Substitutions in a minibinder against the amidase AmpD

The starting design is a 94-residue minibinder that lays its fifth helix against the 1,6-anhydro-N-acetylmuramyl-L-alanine amidase AmpD from Gallaecimonas. All structures and binding outcomes here are computed predictions, not laboratory measurements.

Target sequence: MAPDWYPGARRHPSPHFDERPSSDSPSLLVLHNISLPPQQFGQGLVPAFFDGSLDCHQHPWLQRLAGVRVSAHFFIERSGQVWQFVALSARAWHAGLSCFQGRERLNDFSLGVELEGADHLPFTAPQYQALAELSRWLFSVTEIGPDRVTAHETIAPSRKSDPGPLFDWLAYYRALESHP

Starting binder: RRRFFFDPDNPAYRAALARYREEGGGLLAAADRDPESLTDAEVEALIEVLGEGQWRADPRRVLAFLRRLIRVPRFSRYYQYVARFIYIIEQHLR

In silico complex, binder last:
Amino acid sequence: MAPDWYPGARRHPSPHFDERPSSDSPSLLVLHNISLPPQQFGQGLVPAFFDGSLDCHQHPWLQRLAGVRVSAHFFIERSGQVWQFVALSARAWHAGLSCFQGRERLNDFSLGVELEGADHLPFTAPQYQALAELSRWLFSVTEIGPDRVTAHETIAPSRKSDPGPLFDWLAYYRALESHP
Amino acid sequence: RRRFFFDPDNPAYRAALARYREEGGGLLAAADRDPESLTDAEVEALIEVLGEGQWRADPRRVLAFLRRLIRVPRFSRYYQYVARFIYIIEQHLR
């Protein structure tokens, strides 16, 4: 039986998941960015959003999130701290209307990773290191290979721009090569 | 919003793809060009034939070209694919 939880993550189970179709297992890694409120970091609000405990009244911008039920499998803080909310075998709700290589409904067969960030801000070296470590582990326990890591923008081009233009793909692949 | 390279209806993309698939290693002919001379459609088609495995005919030559291509700023939306094949070809050559 394949492992469901990354040992390198703080485990923080979310109720925001359901079953994958019986014929599907994780075979695609989708990258996103997020900050709550926008461009603010390190306040614990993203983990609270994904686990359903966010108090949307604590900030005027957050009120628009009331009743929104989304999740990712993983979240990587600016510091490189990794959280996991949803078991690999379970379907998180991160991709929306999407397509990859002719397949639709990417939540059914993908894993979502949210990088704490914003479109106009470079990601941090600890984030690239943490993402590479997570990715190497995922490559070892799933059908996901280096050729199946993609951006949310790529799978939903008319709707999304994340992880954004400052995600450095060369830095990512170089980090994959640099085993500690 | 930028378009992705899987638009099979773009005539320039289809023409570039047909050229790359011609006998005689169309990808290798592209590897001889200045990467700044390529169009978006040519880069999109090049990525498709990289996925088909055409780089295996001469991995070192293709790798050298991709290392130049990834430094062309106007193609930054394609960097995820270019970086991916740099990685794949480097692993193949180890």

Along that helix, Gln80 hydrogen-bonds to target Thr150 and Thr154, Ala83 rests on target Trp169 and Tyr173, and Arg84 hydrogen-bonds to the backbone of target Val149. Farther along, Tyr87 lies against target Pro146, Tyr173 and Glu177, and Glu90 sits near that same glutamate. From the binder's fourth helix, Ile70 reaches target Leu170.

Each round makes substitutions in the best binder so far, called the baseline.

Round 1. What happens with F4V+Y81R+A83L? Binder Phe4 has no lasting target contact, Tyr81 grazes target Thr154, and Ala83 sits on target Trp169 and Tyr173.

Result: The variant ranks far worse and cannot be placed reliably on the target. Leucine may crowd the two aromatic rings, but the three effects cannot be separated.

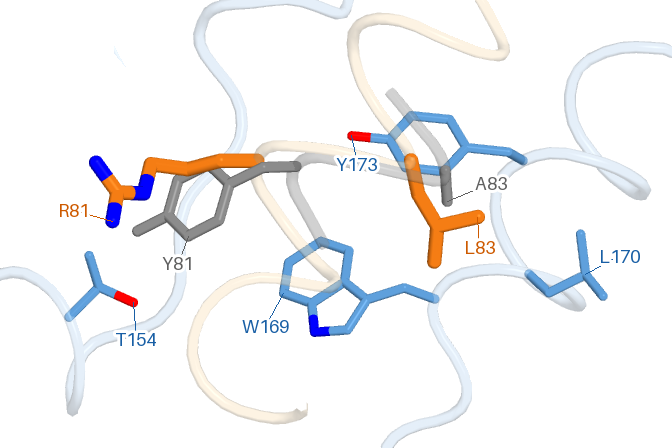
A83L and Y81R near target Thr154, Trp169 and Tyr173, with old side chains gray, new ones orange and target residues blue. In every panel, a dashed line is a polar contact in that particular model; the description keeps to bonds found in a majority of the models.

Round 2. Binder Gln80 hydrogen-bonds to target Thr150 and Thr154 and leans on Trp169. What does Q80E do?

Result: The modelled interaction gets stronger, and Q80E enters the baseline. Glutamate keeps these contacts and also nestles against target Thr150. Its carboxylate may accept hydrogen bonds from the threonines better than the neutral amide does.

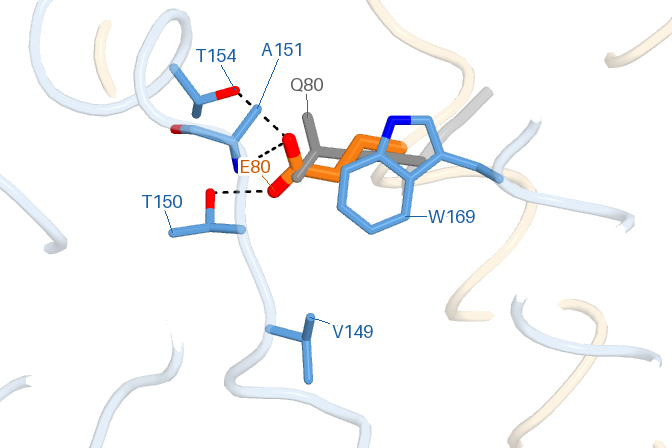
Q80E beside target Thr150, Thr154 and Trp169.

Round 3. How does I88N fare, given that binder Ile88 only brushes target Asp147?

Result: It ranks worse. Asn88 makes no lasting contact, and binder Tyr87 loses a contact with target Leu176. Asparagine suits helices poorly, so it may unsettle this stretch.

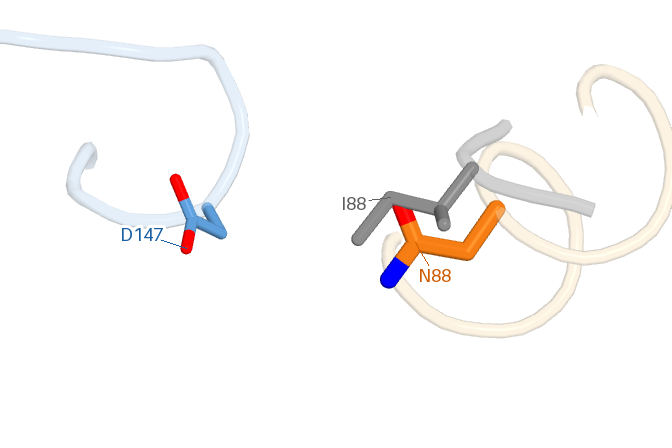
I88N near target Asp147.

Round 4. Binder Glu80 hydrogen-bonds to the two target threonines and also touches target Trp169. What if E80L makes it hydrophobic?

Result: By the model, this variant is less likely to bind. Leucine touches all three residues but cannot make the hydrogen bonds, which probably explains the loss.

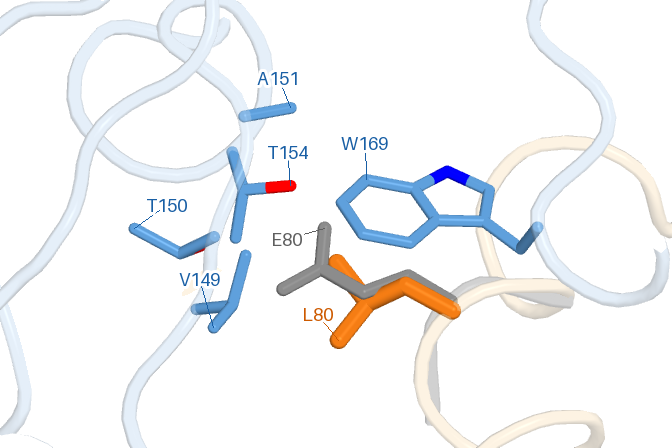
E80L among target Thr150, Thr154 and Trp169.

Round 5. What about E80Y, which offers the same threonines a ring with a hydroxyl?

Result: The modelled interaction gets much weaker. The binder sits differently, with Tyr80 against target Pro146, Asp147 and Tyr173. The ring is probably too bulky for the threonine site.

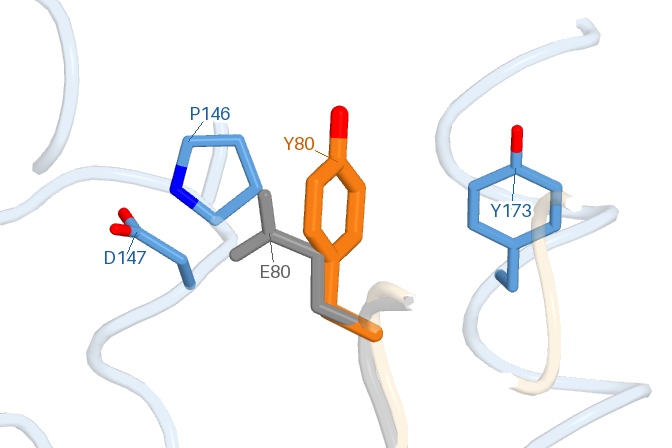
E80Y with target Pro146, Asp147 and Tyr173, the old binder overlaid on the new pose.

Round 6. Binder Arg84 lies along target Asp147 and Tyr173 and hydrogen-bonds to the Val149 backbone. What follows when R84G removes its side chain?

Result: The design ranks far worse. Gly84 only skims target Tyr173, although binder Ile88 now rests on target Asp147. Losing arginine's contacts is the likely cause, and glycine may also loosen the helix.

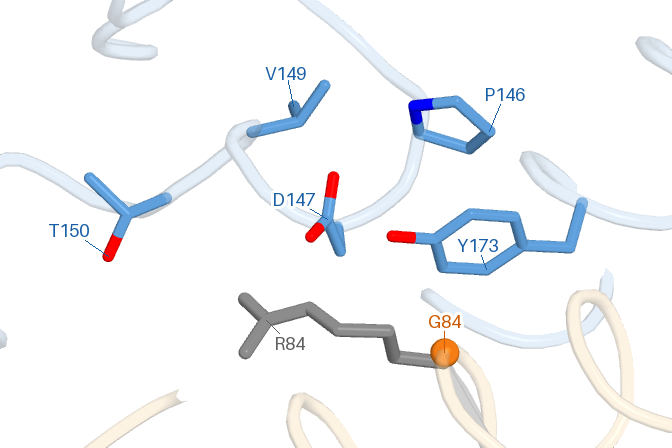
R84G beside target Asp147, Val149 and Tyr173.

Round 7. In a binder loop, Phe5 rests against target Pro157. How does F5N compare?

Result: The model finds it more likely to bind, so F5N joins Q80E in the baseline. Asn5 gives up the proline and makes only glancing contact with target Thr154. These contacts do not explain the gain.

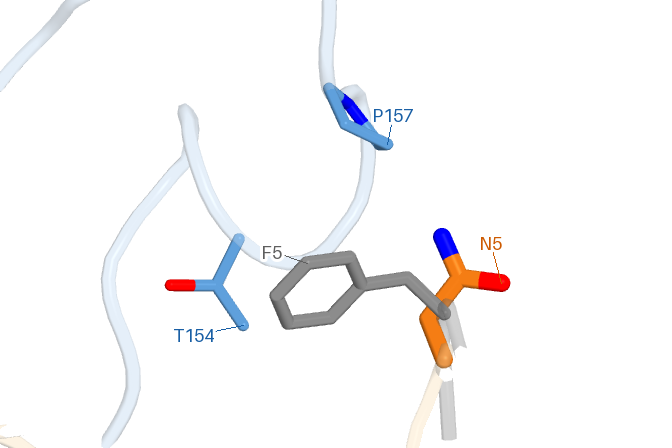
F5N near target Thr154 and Pro157.

Round 8. What comes of E22R+Y79N+R84K? Binder Glu22 makes no consistent target contact, Tyr79 grazes target Trp169, and Arg84 engages target Asp147, Val149 and Tyr173.

Result: The ranking is essentially unchanged, and the baseline stays. Arg22 remains out of contact, and Asn79 settles against target Trp169. Lys84 keeps arginine's partners and adds a hydrogen bond to the target's Asp147 backbone. Another long, positive side chain seems acceptable here, though opposing effects could be cancelling.

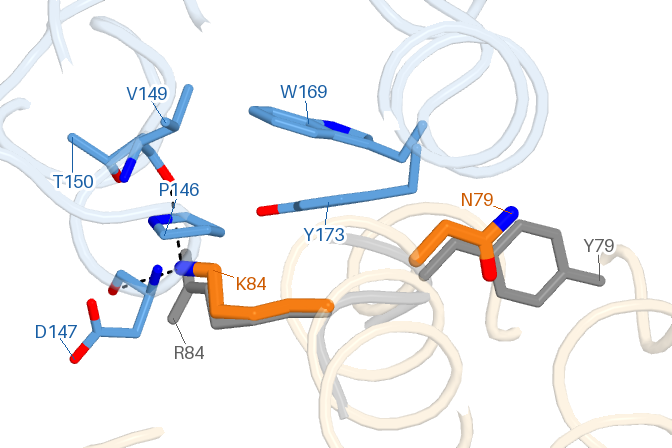
R84K and Y79N with target Asp147, Val149, Trp169 and Tyr173.

Round 9. What if R84D puts an acid where the binder's arginine meets target Asp147, Val149 and Tyr173?

Result: Predicted binding becomes far less likely, and no dependable pose emerges. Aspartate is short, cannot donate the hydrogen bond, and is probably repelled by target Asp147.

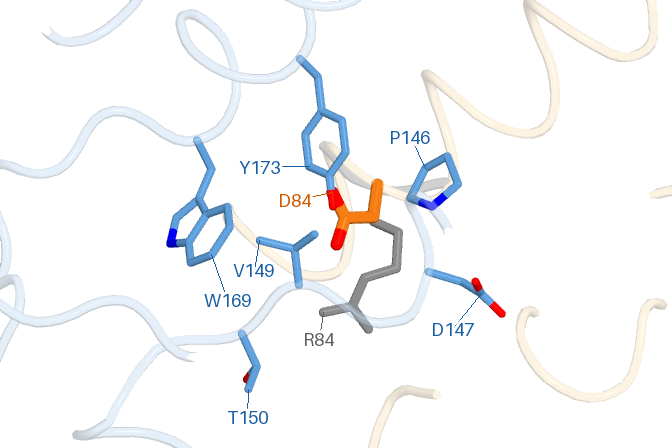
R84D overlaid on the baseline's pose, near target Asp147, Val149 and Tyr173.

Round 10. Binder Asn5 and Tyr81 both brush target Thr154, while Ala83 sits on target Trp169 and Tyr173. Where does N5S+Y81H+A83M rank?

Result: It ranks far worse. The binder shifts, with Met83 touching target Tyr173 but not Trp169. Binder Ile70 and Arg84 lose target Leu170 and Tyr173, respectively. Ser5 falls out of contact, while His81 still brushes target Thr154. Methionine may be wedging the helix away, although it is not tested alone.

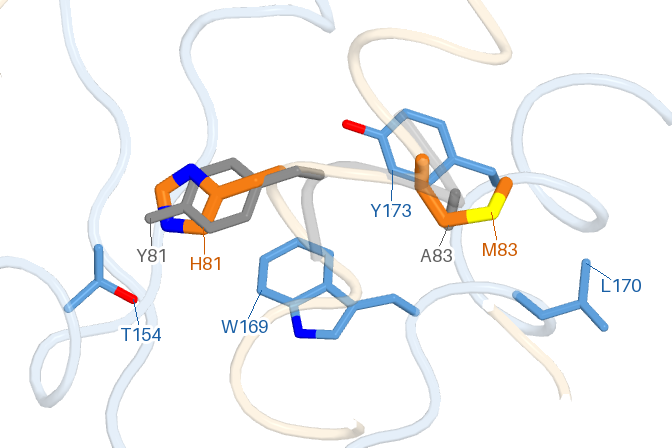
A83M and Y81H with target Thr154, Trp169, Leu170 and Tyr173.

Round 11. What is the effect of E80R+A83L+E90K? Binder Glu80 holds the target threonines, Ala83 meets the target's aromatic pair, and Glu90 forms a salt bridge with target Arg174 while lying near Glu177.

Result: The modelled interaction gets much weaker, with no trustworthy placement. Arginine may clash at the threonine site, and A83L again accompanies a lost pose, but no single substitution can be blamed.

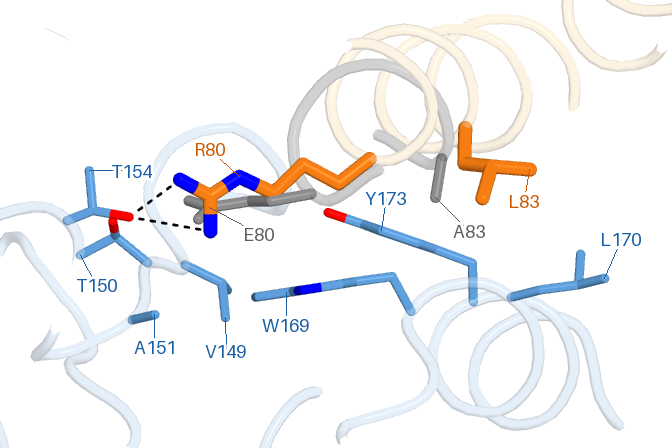
E80R and A83L near target Thr150, Thr154, Trp169 and Tyr173.

Round 12. How does E80F do, placing a plain aromatic ring where binder Glu80 meets target Thr150, Thr154 and Trp169?

Result: The model rates it far less likely to bind and finds no convincing pose. Phenylalanine probably combines tyrosine's excess bulk with leucine's lack of hydrogen bonds.

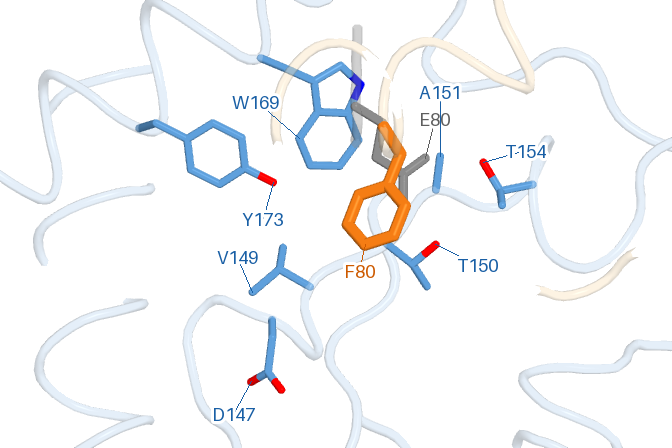
E80F beside target Thr150, Thr154 and Trp169.

Round 13. Binder Tyr87 lies against target Pro146, Tyr173, Leu176 and Glu177. What happens when Y87F removes its hydroxyl?

Result: The variant ranks about level, and the baseline keeps tyrosine. Phenylalanine touches the same residues, suggesting that the ring does most of the work.

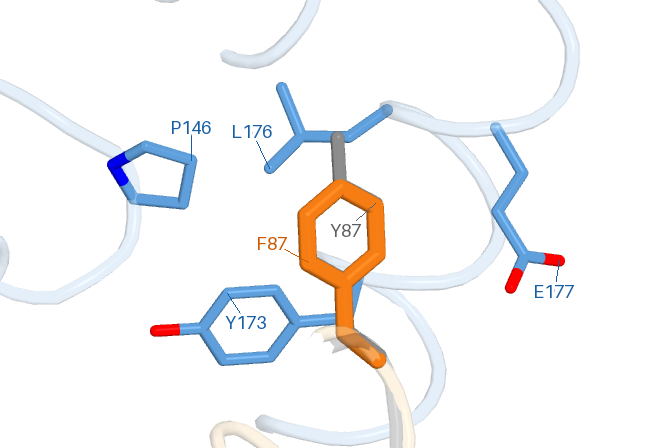
Y87F among target Pro146, Tyr173, Leu176 and Glu177.

Round 14. What does D34P+A83V+R84Q bring? Binder Asp34 is in a loop without lasting target contact, Ala83 meets target Trp169 and Tyr173, and Arg84 engages target Asp147, Val149 and Tyr173.

Result: The ranking is far worse. Pro34 stays out of contact, and Val83 keeps both rings and adds target Leu170. Gln84 retains the backbone hydrogen bond but loses target Tyr173, and binder Tyr87 loses target Leu176. Bulk at 83, lost charge at 84 or strain from proline could each contribute.

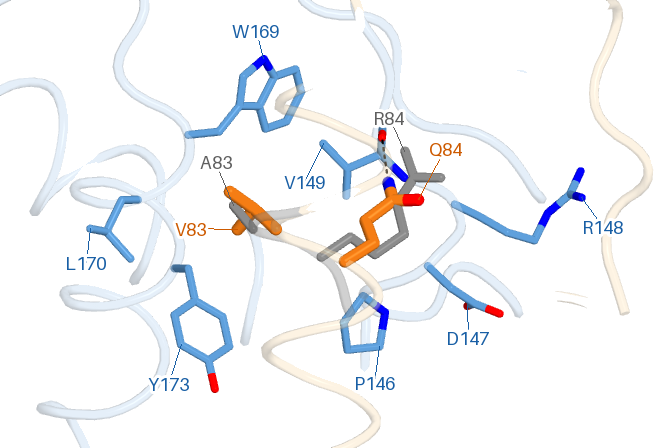
R84Q and A83V with target Asp147, Val149, Trp169, Leu170 and Tyr173.

Round 15. How does V49L+Y79N+E90R compare? Binder Val49 has no consistent target contact, Tyr79 grazes target Trp169, and Glu90 pairs with target Arg174 near Glu177.

Result: The modelled interaction gets stronger, and all three enter the baseline. Leu49 stays out of contact, Asn79 rests on target Trp169, and Arg90 forms a salt bridge with target Glu177. Binder Arg67 also no longer lies near the similarly charged target Arg174. Turning repulsion from Glu177 into attraction is a plausible reason, but E90R is not tested alone.

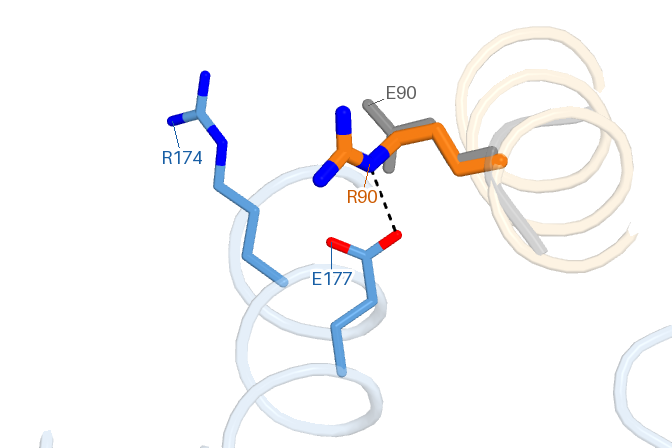
E90R beside target Arg174 and Glu177.

The best design overall is this baseline, carrying F5N+V49L+Y79N+Q80E+E90R. It ranks far better than the start, and its interface is predicted with confidence.

Final binder: RRRFNFDPDNPAYRAALARYREEGGGLLAAADRDPESLTDAEVEALIELLGEGQWRADPRRVLAFLRRLIRVPRFSRYNEYVARFIYIIRQHLR

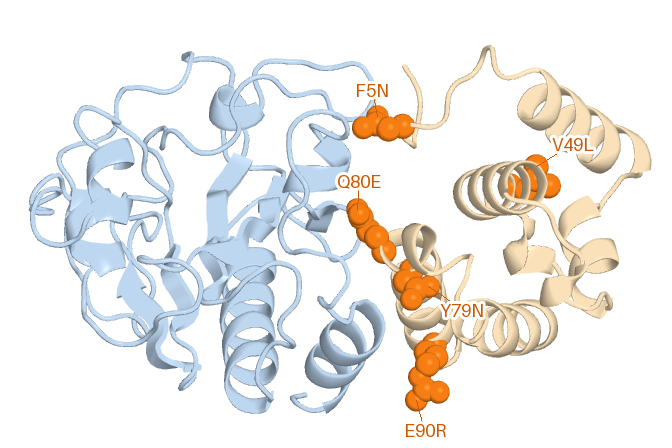
The whole final complex, with the target pale blue, the binder pale orange and side chains that differ from the start as orange spheres.

Against this target, the predictions favor a helix anchored by binder positions 80, 83, 84 and 87. Position 80 does best with glutamate, which hydrogen-bonds to target Thr150 and Thr154. Alanine at 83 fits against target Trp169 and Tyr173. Position 84 suits a long, positive side chain, arginine or probably lysine, that reaches target Asp147 and the Val149 backbone. At 87, either tyrosine or phenylalanine covers the patch around target Pro146 and Leu176.

Around that core, the predictions favor isoleucine over asparagine at binder position 88, and asparagine over phenylalanine at 5. In the final model, Asn5 hydrogen-bonds to the backbone of target Cys99 and Thr154. Arginine at 90, facing target Glu177, has support only in combination with other substitutions.

The predictions disfavor hydrophobic or bulky side chains at 80, and glycine or aspartate at 84. Enlarging binder Ala83 also looks best avoided, since every variant that does so ranks far worse, though each carries other substitutions too.